The target is a MaoC-like domain-containing protein from Pseudonocardiaceae. Its site combines an exposed strand edge, an arginine-rich stretch and a largely hydrophobic surface formed by neighbouring helices.

Target sequence: MSADEILPEWALAEVDPEKMKVLALLLADPNPLHFDPAVAPRLGVAERPVNQGPSNMAMLVNLLRAAYPRGRLRRLTVQLRGSVVAGQSVRATGRVTGRERQGATETVRCEVALEVDGGRLVLSGEAEVEVPVVASG

The starting design is a 73-residue minibinder: SVEISLSDLRNEVGVDDPIAVDIAILRFISRAWREVEENADEDDEDDGEFTIDNDDDDGDDLLEDAFFLLLRV

A model of the two together, with the target as the first chain:
């Protein structure tokens, strides 16, 4: 399988449990799994708090914004594969799978993924980004 | 699976304050995400799939604006 156009990687060395507390307030998500360090171990699901799903998805948005700073994200579909735990490193990757010109814009279709630590998938999916056509020399 | 239309959501919020709109969108996304997670834990045929469709053609970047607020936290 040949690598087509690969998007610049977006990575975060450590998911911050203190930001997760702020996100719980912003998102109005009261589930203590996201901020109470005793809850995930008591439930047997993780050693530390579990990151909010919308935060994981935002990491894919970061990837796409860095790759297409003038683009407009038209559609993002993800499959929920796993969780991110506070303190883990995460990596968002993507590759272009298709392009379609539509007048002054081009729709770029990408496969995207979010992984933790040793490559365990958290999210996988597909995005459509509408990018202005730029005359290239 | 769950699919969210941002143009429908913006019309239902009905306020002009851009920050209030962003927060409302993020909270709706958060509630919908929890619904997907609950279904993914069940032994049924729904896979844990979540789609956001930025289908508004008026030039607003609702998706990016809302996630930009979340990422600035």

The binder lays its second strand along target R74 to L80 and rests its second and third helices on the hydrophobic surface. All structures and changes in binding described here are computed predictions, untested by experiment. Each trial mutates the binder and is compared with the incumbent, the best design so far.

## Trial 1: Both ends of the pairing strand

G48P and N54F alter residues whose backbones pair with target L80 and R74, while D55Q changes one that grazes R74. Predicted binding is essentially unchanged. Both pairings survive, and F54 lies against target L73 to R75, perhaps offsetting lost hydrogen bonds.

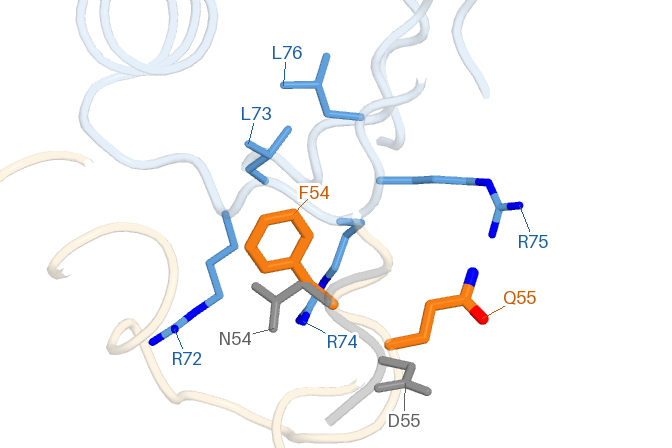
N54F and D55Q beside target R72 to L76, with old side chains in gray, new ones in orange and target residues in blue. In every panel, a dashed line is a polar contact in that particular model; a bond that most other predictions lack is treated as absent in the text.

## Trial 2: Two acids and an aromatic ring

E37L changes a contact with target L80, D60Y a backbone hydrogen bond to target R72, and F67R a ring resting on target M57, A58 and V61. The variant ranks far lower, and its pose cannot be reliably modelled. A charge on that nonpolar patch is a plausible cause, though not an isolated one.

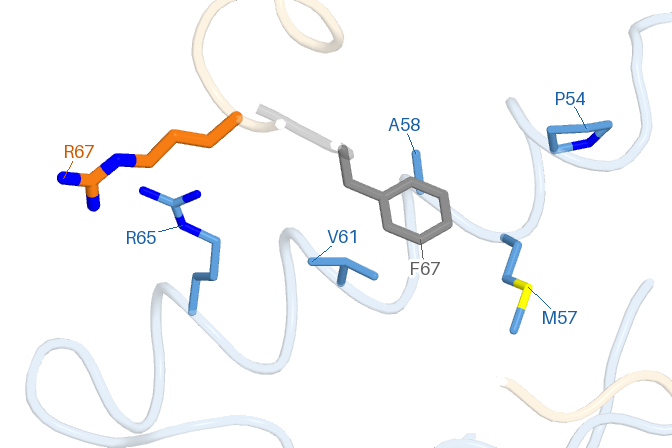
F67R, overlaid on the earlier pose, near target M57, A58, V61 and R65.

## Trial 3: Salt bridges and a leucine

R34I and D61N replace the salt-bridge partners of target D29 and R72, and L71V shortens a residue touching target A58 and N62. The ranking hardly moves. All the new side chains make only glancing contact, suggesting that these bridges are dispensable.

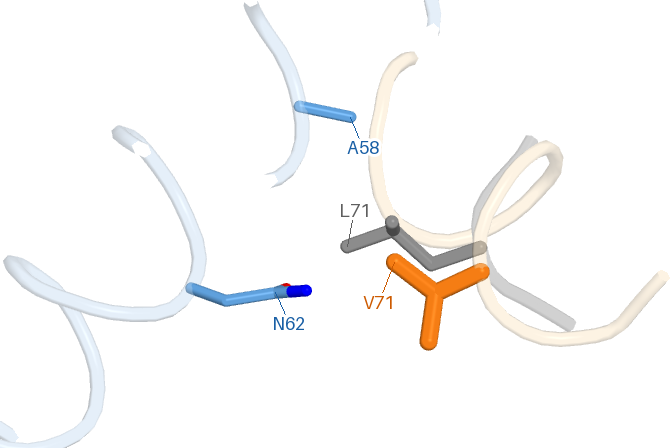
L71V beside target A58 and N62.

## Trial 4: Along the second helix

I23V trims a residue that brushes target L26. R27M replaces an arginine that hydrogen-bonds to the backbone of target L25 and L26 and lies against L27 and A28. Predicted binding is greatly reduced, with no dependable pose. Methionine cannot donate those hydrogen bonds, which may explain the loss.

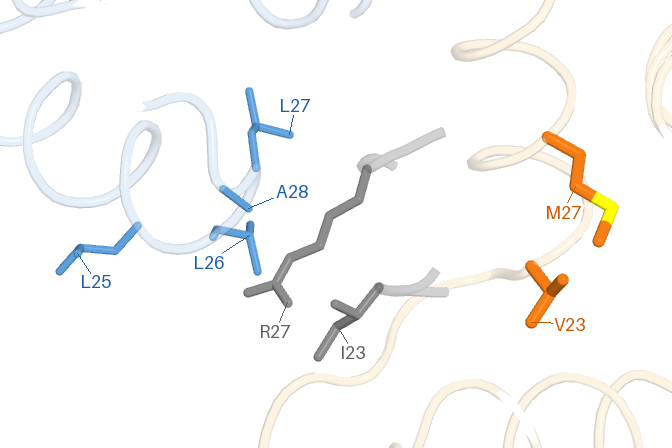
R27M and I23V, overlaid on the earlier pose, near target L25 to A28.

## Trial 5: Helix, strand and loop

R27Y changes the same arginine, I52M a strand residue touching target M57, and D55E a residue grazing target R74. This is a far poorer predicted binder, again without a trustworthy pose. Losing R27 is the common thread with the previous trial, although I52M may contribute.

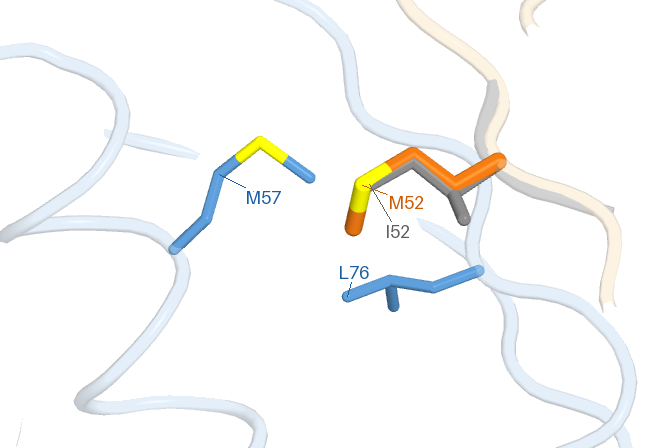
I52M beside target M57 and L76.

## Trial 6: The middle of the strand

I52V shortens the contact with target M57, and D53V replaces the salt-bridge partner of target R75. The design ranks higher and becomes the incumbent. V52 keeps its packing and its backbone pairing with target L76, while V53 rests against R75. Valine favors strands much more than aspartate does, so the pair may steady the pairing edge.

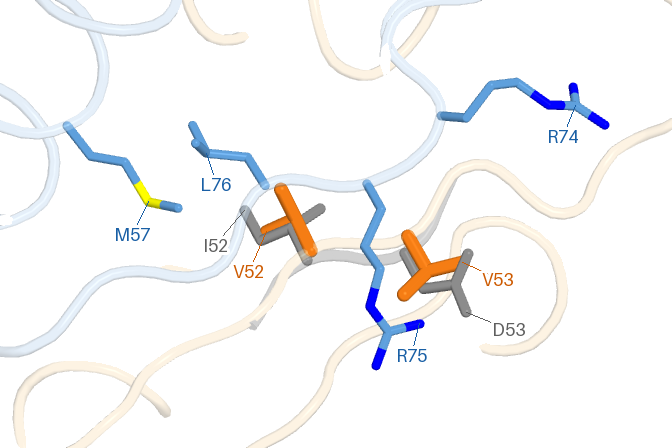
I52V and D53V beside target M57 and R74 to L76.

## Trial 7: Aromatics on the second helix

L26W and G59Q change residues that lightly touch target L26 and L27, and target R72, respectively. W33Y replaces a ring nestled among target G53, P54, M57, V78, L80 and L123. Predicted binding falls sharply. Y33 no longer reaches V78 or L123, so it probably underfills the pocket. Bulky W26 presses on target L27 and P54 and may also disturb the helix.

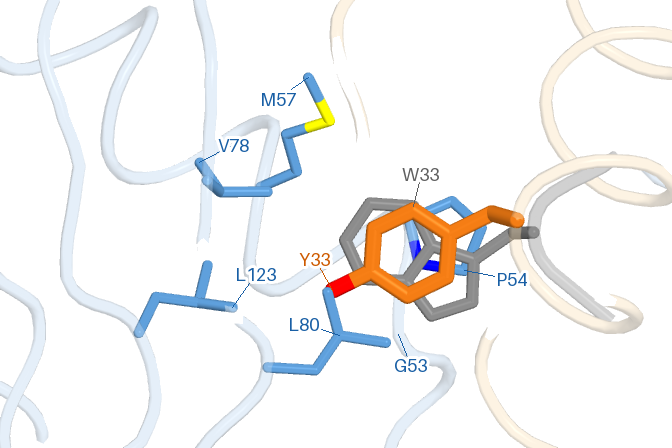
W33Y among target G53, P54, M57, V78, L80 and L123.

## Trial 8: The acidic loop

N54D changes the residue paired with target R74, while D56G and D61N replace acids that only skim the target's arginines. The result is a better predicted binder and the new incumbent. D54 gains a salt bridge to target R72, and the G56 backbone hydrogen-bonds to R72 and R74. One well-placed charge beside a flexible glycine may serve better than loosely placed acids.

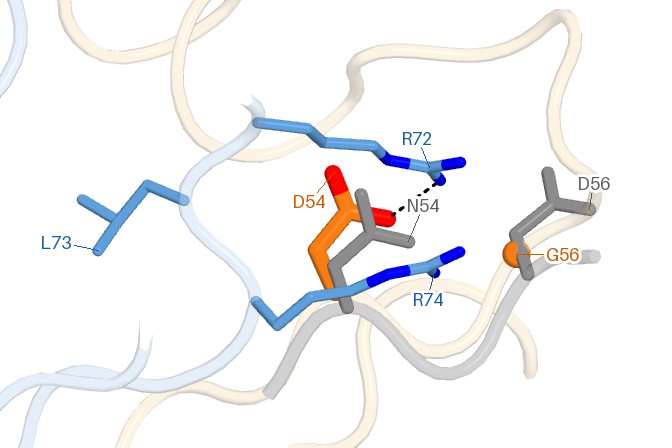
N54D and D56G beside target R72 to R74.

## Trial 9: Around target L80

W33E puts an acid in place of the pocket tryptophan, and V36A trims a contact with target L80. The variant ranks far lower. E33 touches only target G53 and L80, and A36 loses steady contact. The likely cost is an emptied hydrophobic pocket with a charge at its mouth.

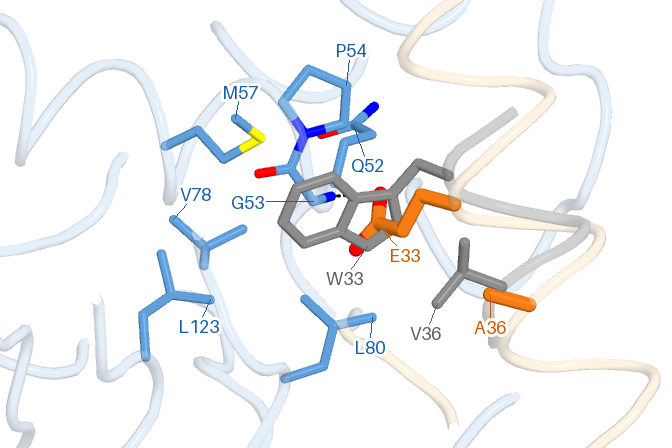
W33E and V36A near target G53, P54, M57, V78, L80 and L123.

## Trial 10: Positions on two helices

S30N changes a contact with target L27, R31K a residue with no steady partner, and L71M a contact with target N62. Predicted binding stays about level. N30 hydrogen-bonds to target D29, and M71 reaches target W10 and A58. Binder L69 and L70 lose some packing, possibly cancelling these gains.

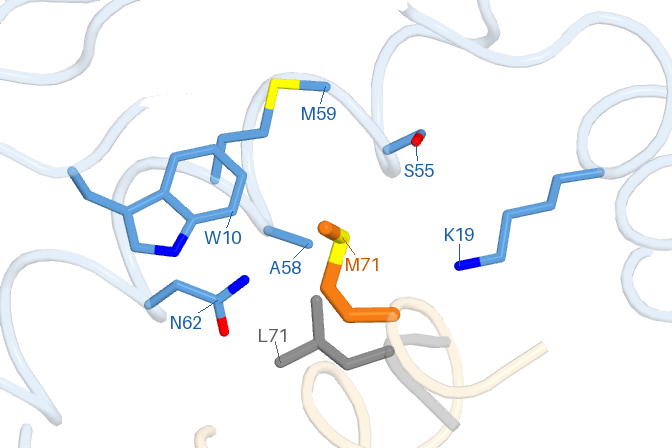
L71M near target W10, A58 and N62.

## Trial 11: An arginine and two hydrophobic residues

R27A removes the side chain bonded to the backbone of target L25 and L26. F50M and L69M alter contacts with target M57 and L26, respectively. Predicted binding is reduced. Both methionines keep those contacts, whereas A27 scarcely reaches the target, which again implicates the missing arginine.

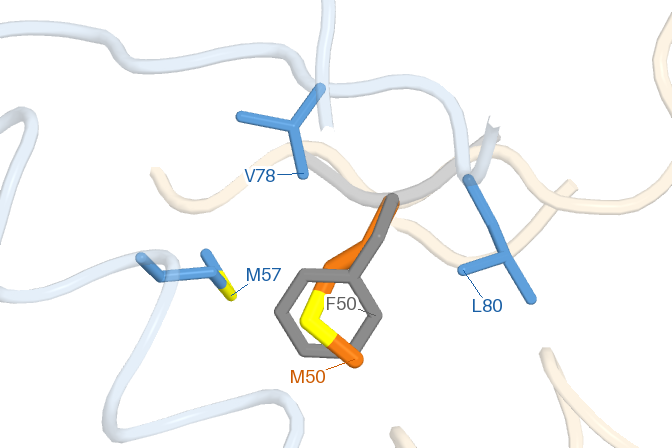
F50M beside target M57, V78 and L80.

## Trial 12: Moving charges

E3Q changes a salt-bridge partner of target R75, E49G a residue lying on target T77 and Q79, and F67D the ring on target M57, A58 and V61. The design ranks far below the incumbent. Q3 and G49 still form hydrogen bonds, but D67 leaves the hydrophobic patch for target R65. That salt bridge seems a poor exchange for buried aromatic surface.

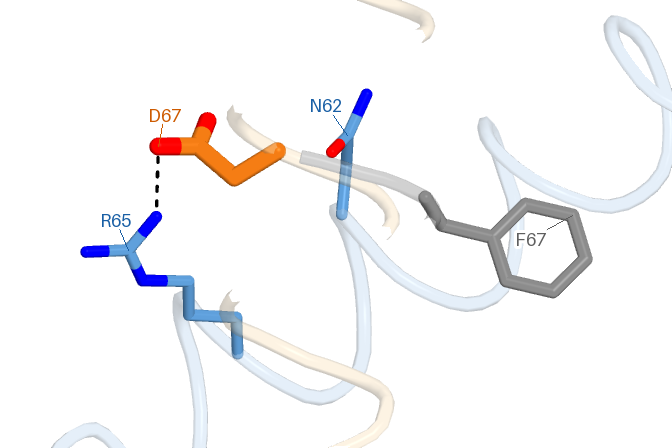
F67D near target N62 and R65, with the old binder overlaid on the new pose.

## Trial 13: Three separate positions

V21Q changes a residue with no steady target contact, E49T one that hydrogen-bonds to target Q79, and L71M the contact with target N62. Predicted binding is improved, and this design takes over as incumbent. M71 spans target W10, A58 and N62, while T49 makes only light contact and Q21 none that lasts. L71M also appeared in the neutral trial 10, so it cannot take sole credit. Threonine's preference for strands may help.

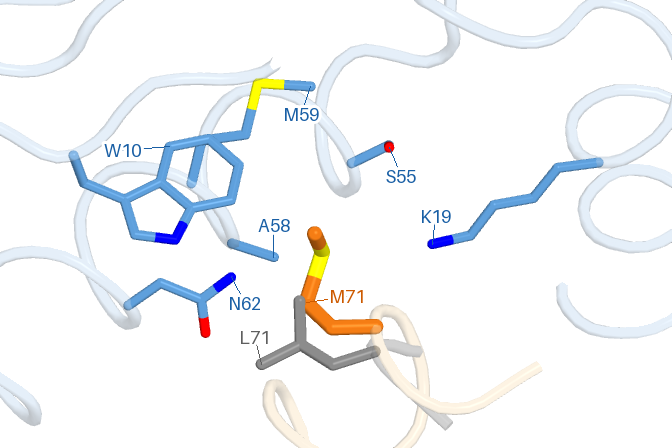
L71M near target W10, A58 and N62.

## Trial 14: In and before the third helix

N61Q changes a residue grazing target R72, and E64D shortens an acid bonded to target R65 and L73. L70A trims a leucine resting on target L27, P54 and A58. The variant is a much poorer predicted binder. Q61 loses contact, D64 loses the bonds and A70 only brushes target L23. The hydrophobic gap at position 70 is a likely contributor.

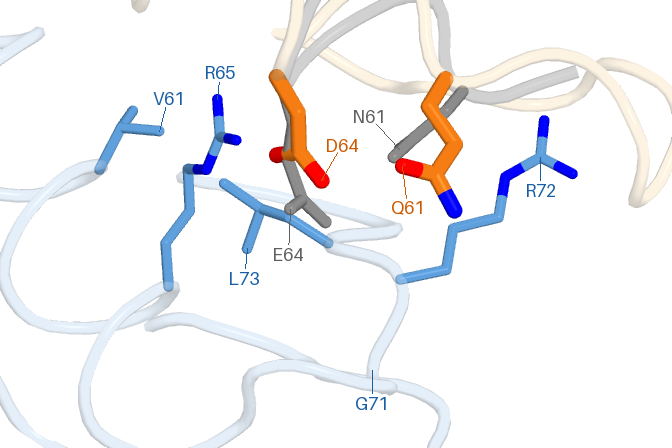
E64D and N61Q near target V61, R65 and G71 to L73.

## Trial 15: Around target R65

S5N changes a residue with no steady target contact, E64A removes the acid bridging to target R65, and F68D replaces a ring lying against that arginine. The design ranks about the same. D68 now supplies the salt bridge and may compensate for E64. This tolerance also hints that L70A drove the previous loss.

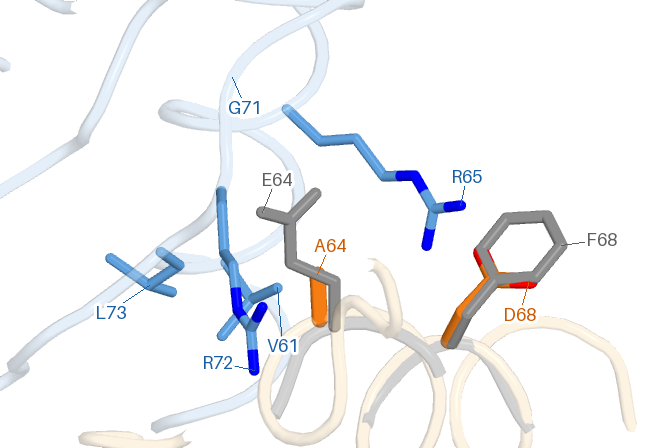
E64A and F68D near target V61, R65 and G71 to L73.

## Trial 16: Two phenylalanines and an acid

F50N and F67Y change rings that both touch target M57, and D54E lengthens the acid bridging to target R72. Predicted binding drops steeply, and no reliable pose emerges. Adding polar groups around M57 is a plausible cause, but the mutations cannot be separated.

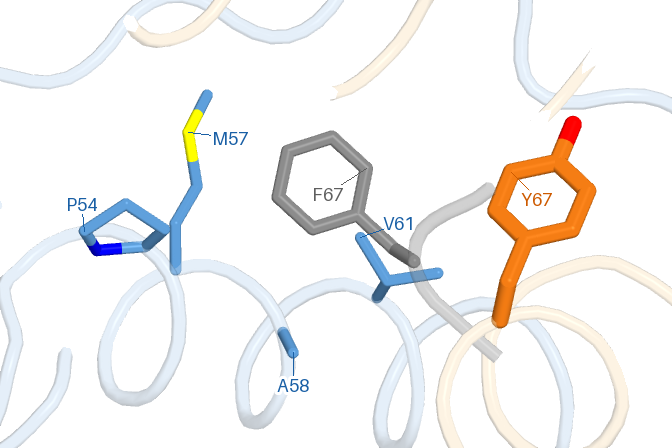
F67Y, overlaid on the earlier pose, near target P54, M57, A58 and V61.

## What the target wants

The best design comes from trial 13 and ranks far above the start, with a confidently predicted interface. It carries V21Q, E49T, I52V, D53V, N54D, D56G, D61N and L71M.

Final sequence: SVEISLSDLRNEVGVDDPIAQDIAILRFISRAWREVEENADEDDEDDGTFTVVDDGDDGDNLLEDAFFLLMRV

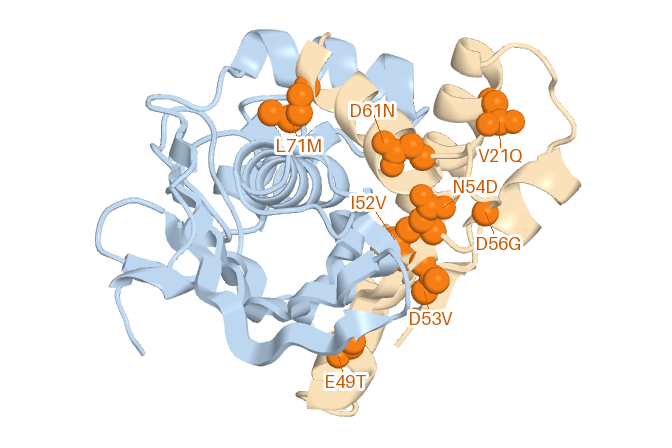
The final complex, with the target in pale blue, the binder in pale orange and side chains that differ from the start as orange spheres.

The predictions favor a binder with a large hydrophobic core to its interface: W33 in the pocket reaching target V78 and L123, F50 and F67 on target M57, and L70 against target P54 and A58. They also favor keeping R27, which bonds to the backbone of target L25 and L26. Every variant that changed one of these ranks lower, though always alongside other mutations.

Along target R74 to L80, the preferred design keeps its backbone pairing and uses β-branched residues at binder positions 49, 52 and 53. It then presents D54 and a flexible G56 to target R72, and extends M71 toward target W10.

The salt bridges from binder R34, D53 and D61 appear expendable, and the one to target R65 can come from position 64 or 68. The changes to avoid are shrinking the hydrophobic anchors, making them polar or charged, and removing R27.